Designing a minibinder against ribonuclease P protein component 4

A protein surface that mixes positive charges, hydrophobic side chains and exposed backbone poses a problem of compensation. A binder gains by covering the hydrophobic groups, but it must replace the hydrogen bonds to water that the polar groups lose. Here the surface belonged to ribonuclease P protein component 4 from the DPANN group of archaea, and the binder had 69 residues.

Target sequence: MPGKTRPKKRRYQKKPSSTLSDAKDHIQKLFTQAKKAAKDNPALANRYTTLARKVAMKFKIRLTPEQKRLFCPHCYKFLLPGRNLRVRIHQHRVIYYCLNCKKFWRKPISKKSFKKT

Starting binder: GDEDDYDIELNIRGKDENGYYKVPVRLSRRATEENIEILEIVLEDLGFSPEQIEEIVRAAREQLRRRQQ

Structure prediction before any mutation:
Amino acid sequence: MPGKTRPKKRRYQKKPSSTLSDAKDHIQKLFTQAKKAAKDNPALANRYTTLARKVAMKFKIRLTPEQKRLFCPHCYKFLLPGRNLRVRIHQHRVIYYCLNCKKFWRKPISKKSFKKT
Amino acid sequence: GDEDDYDIELNIRGKDENGYYKVPVRLSRRATEENIEILEIVLEDLGFSPEQIEEIVRAAREQLRRRQQ
Repeated sequence: MPGKTRPKKRRYQKKPSSTLSDAKDHIQKLFTQAKKAAKDNPALANRYTTLARKVAMKFKIRLTPEQKRLFCPHCYKFLLPGRNLRVRIHQHRVIYYCLNCKKFWRKPISKKSFKKT
Repeated sequence: GDEDDYDIELNIRGKDENGYYKVPVRLSRRATEENIEILEIVLEDLGFSPEQIEEIVRAAREQLRRRQQ
């Protein structure tokens, strides 16, 4: 009497979760190095930013809001206060201007962050 | 005009020989204390140190106070 073969009990392949964690750590290290380089070597800071974005794209990782505010949303150059960023406050709005590409964007202010009094 | 389209402008200019950034803050005639509170939040988000933020905010408040005389 033929016995019923068990279904293949599993397919094993290397789980990508540790790879994603390593990629996230690498992205953060690149932005940390961009911050360190920005004062004396803006071109190097821009290179670190580009590398961090490429790693994020490769692994389909969304950058955190903290990471996203480090560079221009239009030209992707590292933003260094005192060099390439103008900030204006009008009423309750904050307007950023990139001196590299000359484009504006708005920074949202959280209601929790803004306090009257 | 373009200069009238803000309450506070943070016009960050390059560093001096000692690496110290000059951070001039320009207040329009419509600037208020609420605008300075927002400036403090913006400076924190931009990564300024607490000491730098205190210096910049103090200078902005002094500018505001002088206009009220």

All structures and effects on binding were computed, and none was tested by experiment. In the starting model, the binder's first strand paired with the backbone of target Val87 and Ile89, while its first helix lay against target Ile89, Val94 and Ile109. A script made each candidate by swapping residues in the incumbent, the best binder so far.

The first candidate combined Y6E, I12L and N35R. Binder loop residue Tyr6 had rested on target Arg88, and Ile12 on target Pro81 and Gly82, while Asn35 in the binder's helix hydrogen-bonded to the backbone of target Gln91. Predicted affinity was far lower. No reliable pose emerged, so the loss could not be traced to any contact.

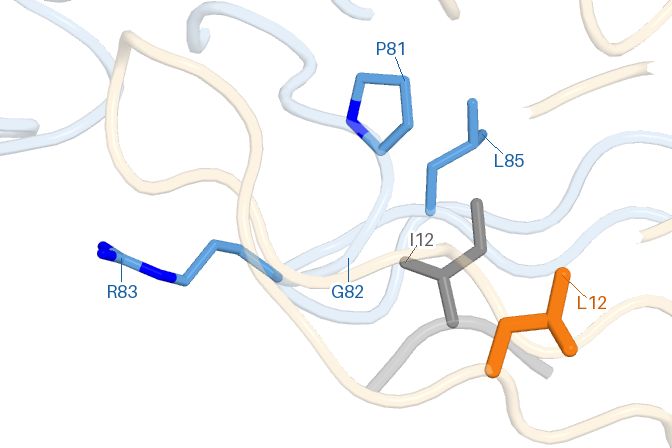
I12L near target Pro81 and Gly82, overlaid on the earlier pose, with the old side chain gray, the new one orange and target residues blue. Here and below, any dashes link polar atoms that lie close in one sampled model; some don't hold up in repeat predictions, and the text doesn't count them.

Next came D5N, K15I and D45E. On the binder, loop residue Asp5 had grazed target His90, Lys15 in the second strand sat near target Arg83, and helical Asp45 formed a salt bridge with target Lys107. This candidate was predicted to bind more tightly and became the incumbent. Asn5 settled against target His90, Ile15 met target Lys39, and Glu45 kept the bridge while reaching target Arg69. Relief of like-charge repulsion and the reach of a longer acid may both have helped.

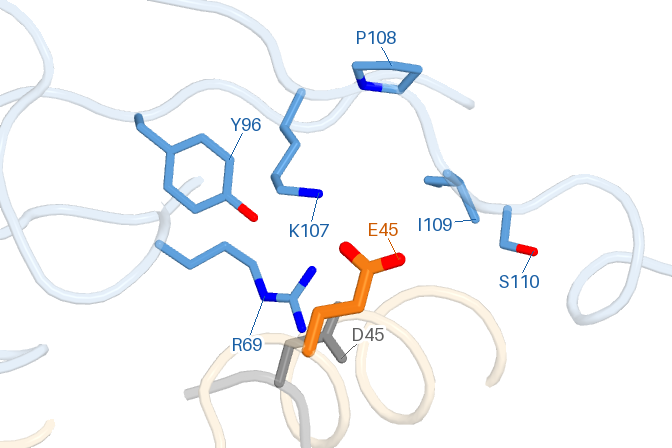
D45E with target Arg69 and Lys107.

N5G, I8Y and E9K altered the binder's first strand and the loop before it. Asn5 had touched target His90, Ile8 paired with the backbone of target Ile89, and Glu9 lay against target Arg86 and Arg88, bridging to the latter. The candidate came out far behind in the prediction. Its placement was too uncertain to read, though a lysine beside these arginines would plausibly be repelled.

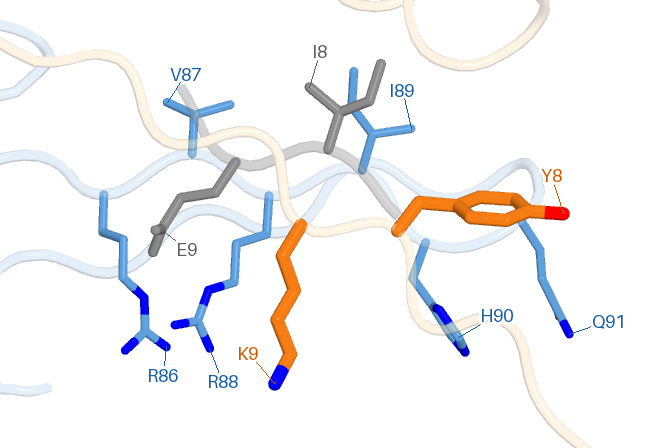
E9K and I8Y overlaid on the earlier pose, near target Arg86, Arg88 and Ile89.

Another candidate carried E3Y, E9N, L10Y and E34M. Binder Glu3, in the opening loop, had touched target Phe104, Glu9 bridged to target Arg88, Leu10 in the strand lay on target Val87, and helical Glu34 hydrogen-bonded to target His92. It was predicted to bind far more weakly. Asn9 offered a hydrogen bond in place of the salt bridge, Tyr10 kept only the backbone pairing, and Met34 scarcely reached target His92. Any of these losses could have contributed.

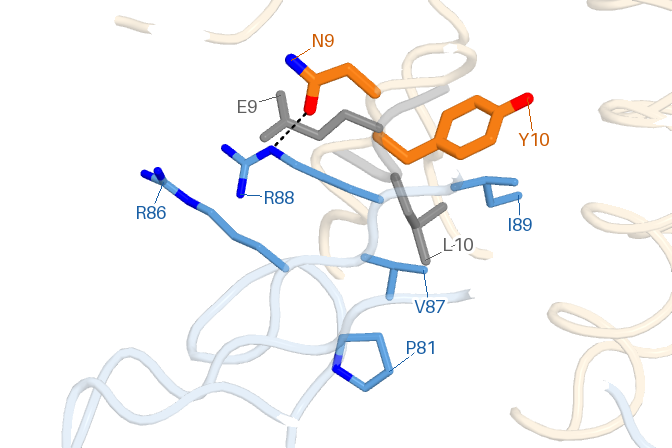
E9N and L10Y beside target Val87 and Arg88.

I12P was tried alone, replacing the binder loop residue that covered target Pro81 and Gly82. Predicted affinity was essentially unchanged, and the incumbent stayed. Proline spread over target Gly82, Arg83, Leu85, Arg86 and Leu99, but contacts elsewhere were both gained and lost. A broader local footprint did not by itself make a better design.

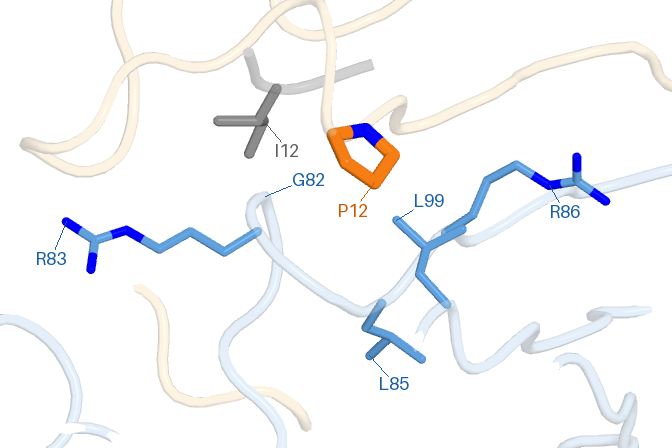
I12P among target Gly82, Leu85 and Leu99, with the old binder overlaid on the new pose.

E9L exchanged the binder's strand glutamate, which bridged to target Arg88, for leucine. The swap was predicted to diminish binding. Leu9 still leaned on that arginine but could not pair with its charge. Because the swap came alone, it was good evidence that the acid supplied something that packing could not.

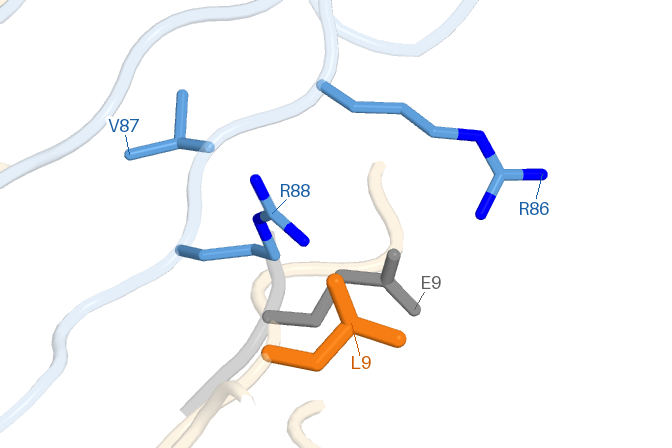
E9L beside target Arg86 and Arg88.

E3S, D4S, N5D and Y21P followed. In the binder's opening loop, Glu3 had touched target Phe104, Asp4 bridged to target Arg88, and Asn5 met target His90. Binder Tyr21, in the third strand, had no lasting contact. The result was inferior by the score. The swapped loop residues largely let go of the target, and proline, which lacks an amide hydrogen, may also have disturbed the binder's own sheet.

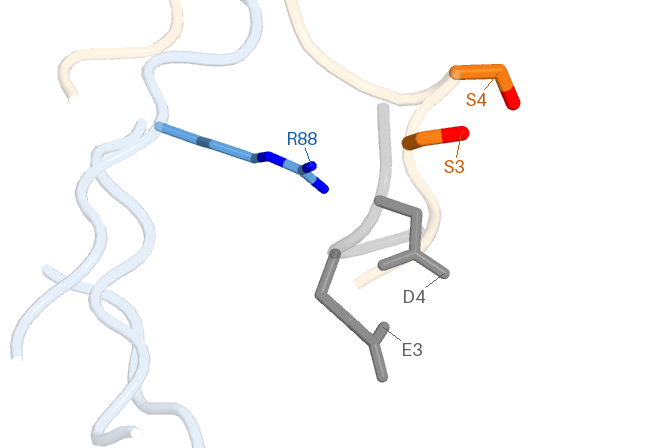
D4S and E3S near target Arg88, with the old binder overlaid on the new pose.

E34Y changed a binder helix residue that hydrogen-bonded to target His92 and lay against both it and target Phe114. Predicted affinity was lower. Tyrosine stayed against the histidine but gave up the hydrogen bond and the phenylalanine contact, suggesting that a carboxylate suited this spot better than a large ring.

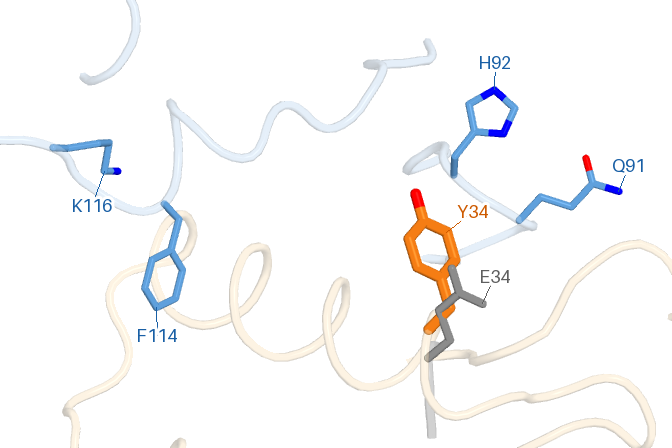
E34Y with target His92 and Phe114.

I8M, E9P and I12Y came together. Binder Ile8 had paired with target Ile89, Glu9 bridged to target Arg88, and Ile12 covered target Pro81 and Gly82. This candidate fell far behind in the prediction. None of the new residues held a contact, and the binder shifted so that its Pro24 paired with target Val87. Proline in mid-strand probably disrupted the original pairing, although its effect was not isolated.

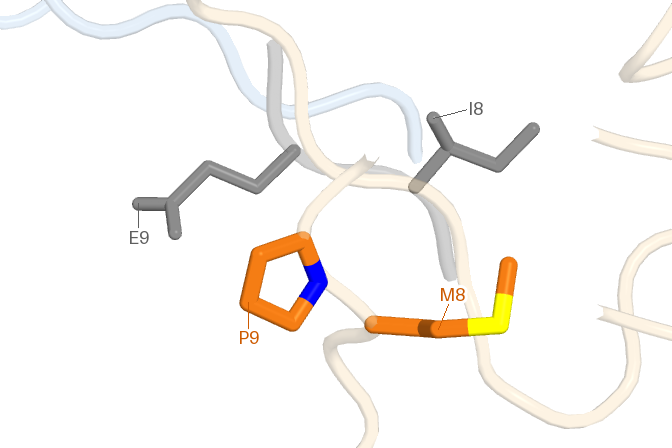
E9P and I8M, with the old binder overlaid on the new pose and no target residue near enough to draw.

E34A, V42I and E45K all lay in the binder's helix. Glu34 had bonded to target His92, Val42 touched target Val94, and Glu45 engaged target Arg69 and Lys107. Together they were predicted to diminish binding greatly. Ile42 added contact with target Ile109, but Ala34 lost touch and Lys45 only brushed target Arg69. Reversing a charge beside basic residues was a likely part of the cost.

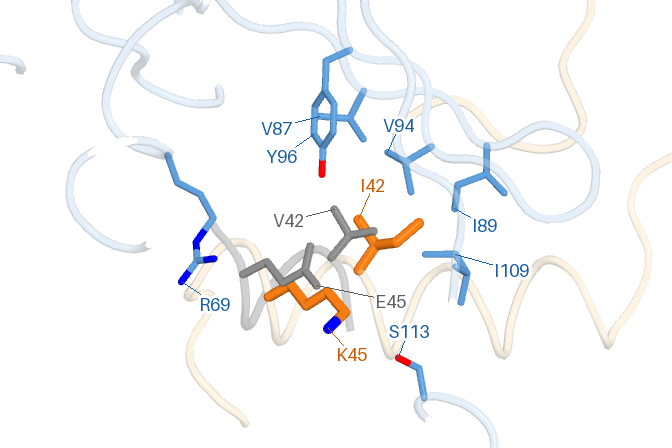
V42I and E45K with target Arg69, Val94 and Ile109.

The next swaps were D7G, I8V and E45L. Binder Asp7 and Ile8 had paired with target Ile89, Asp7 also bonded to the backbone of target Gln91, and Glu45 bridged to target Lys107. The candidate was predicted to bind more weakly. Strand pairing survived, but the bond to the glutamine and the bridge to the lysine did not. Those losses, perhaps with glycine's added flexibility, could account for the result.

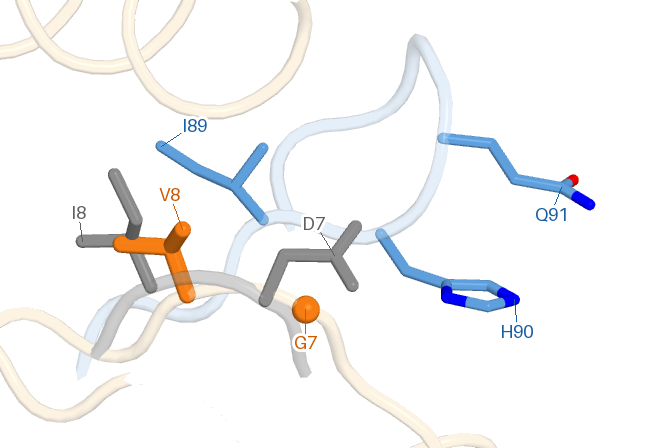
I8V and D7G along target Ile89, His90 and Gln91.

E3I, N5Q, I8V and V42F spanned the binder's loop, strand and helix, where the old residues had met target Phe104, His90, Ile89 and Val94, respectively. This combination was inferior by the score. Phe42 reached target Val87, Val94, Tyr96 and Ile109, yet binder Glu45 lost its hydrogen bond to target Arg69, and Gln5 only skimmed target His90. The ring may have nudged the helix, but the contacts did not settle the cause.

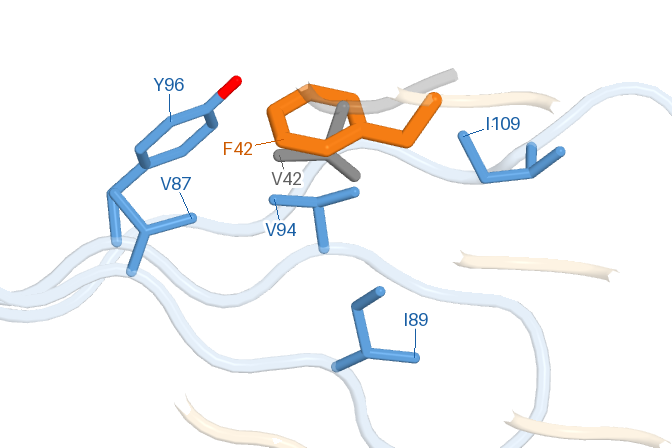
V42F among target Val87, Val94, Tyr96 and Ile109.

E3R, D4W, I12F and L39F each enlarged a binder side chain. Glu3 had touched target Phe104, Asp4 bridged to target Arg88, Ile12 covered target Pro81 and Gly82, and helical Leu39 met target Ile89. Predicted affinity was much lower. The phenylalanines found no new partners, while Trp4 lay on target Arg88 and Ile95 without a salt bridge. A more positive loop probably suited this basic surface poorly.

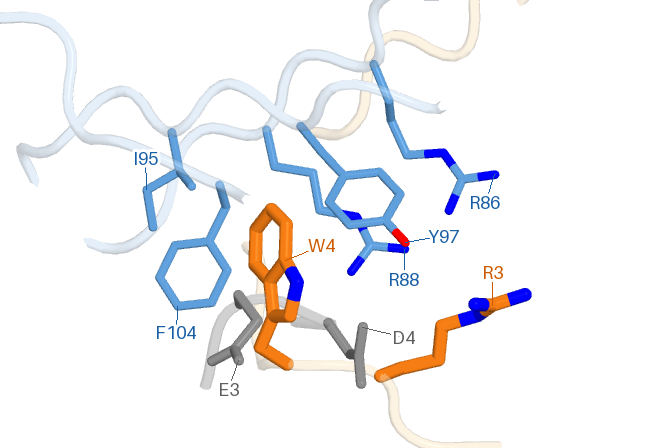
D4W and E3R near target Arg88, Ile95 and Phe104.

D2G, D7N, I12P and N35H were then combined. Binder Asp2, in the opening loop, had grazed target His90 and Ile95, Asp7 and Asn35 bonded to the backbone of target Gln91, and Ile12 covered target Pro81 and Gly82. The candidate came out ahead in the prediction and became the incumbent. Asn7 added contact with target His90, His35 rested on target Gln91, Pro12 again spread widely, and binder Gly14 paired with target Gly82. Since I12P alone had been neutral, the gain presumably required at least one of the other swaps.

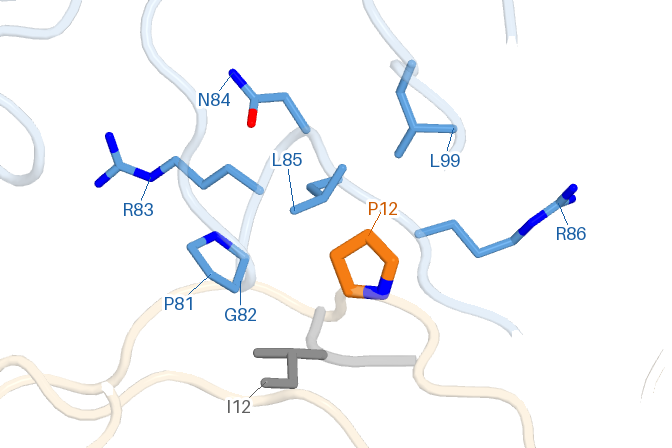
I12P near target Gly82, Arg83, Leu85 and Leu99, with the old binder overlaid on the new pose.

P12V, V23I and E45A were made in that new incumbent. Binder Pro12 had covered the patch around target Gly82 and Leu85, loop residue Val23 touched target Pro81, and Glu45 met target Arg69. Binding was predicted to be weaker. Val12 retained only target Gly82 and Leu99, Ile23 drew back, and binder Gly14 lost its backbone pairing, whereas Ala45 kept its contacts. A poorer fit against the target loop was a plausible cause.

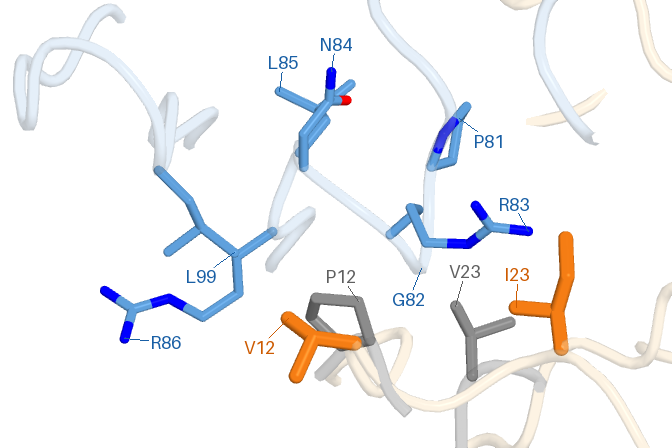
P12V and V23I with target Pro81, Gly82 and Leu99.

G47E added a side chain at a binder loop position that had made no stable contact. The swap was predicted to boost binding and was kept. Glu47 formed a salt bridge with target Lys35, and neighboring binder Leu46 settled on target Pro81. The acid likely helped by pairing with a positive charge that the binder had left unused.

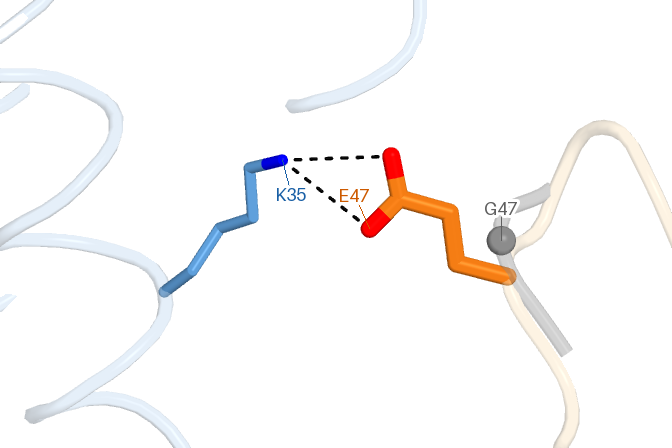
G47E beside target Lys35.

That candidate was the best overall, with a predicted affinity far higher than the start's and a confidently modeled interface. It carried D2G, D5N, D7N, I12P, K15I, N35H, D45E and G47E.

Final binder: GGEDNYNIELNPRGIDENGYYKVPVRLSRRATEEHIEILEIVLEELEFSPEQIEEIVRAAREQLRRRQQ

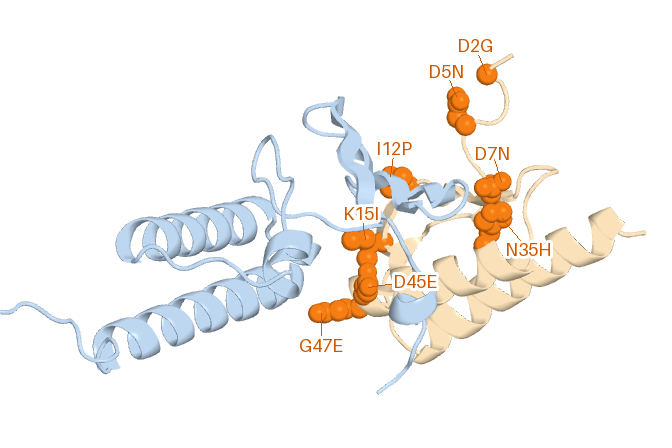
The final complex, with the target pale blue, the binder pale orange and side chains that differ from the start as orange spheres.

The predictions favored a binder whose strand, from Asn7 to Leu10, paired with the backbone of target Val87 and Ile89. Beside it, aliphatic binder residues Ile38, Leu39 and Val42 covered target Ile89, Val94 and Ile109, while binder Pro12, Tyr21, Leu46 and Phe48 enclosed the loop around target Pro81 and Gly82. Around this core, glutamates were favored at binder position 9 for target Arg88, 34 for target His92, 45 for target Arg69 and Lys107, and 47 for target Lys35. Single swaps supported positions 9, 34 and 47 most directly.

The predictions disfavored trading those acids for hydrophobic residues. With less certainty, because the swaps came in groups, they also disfavored positive charges facing the target's basic residues, proline in the pairing strand, and aromatic rings where aliphatic side chains already fitted.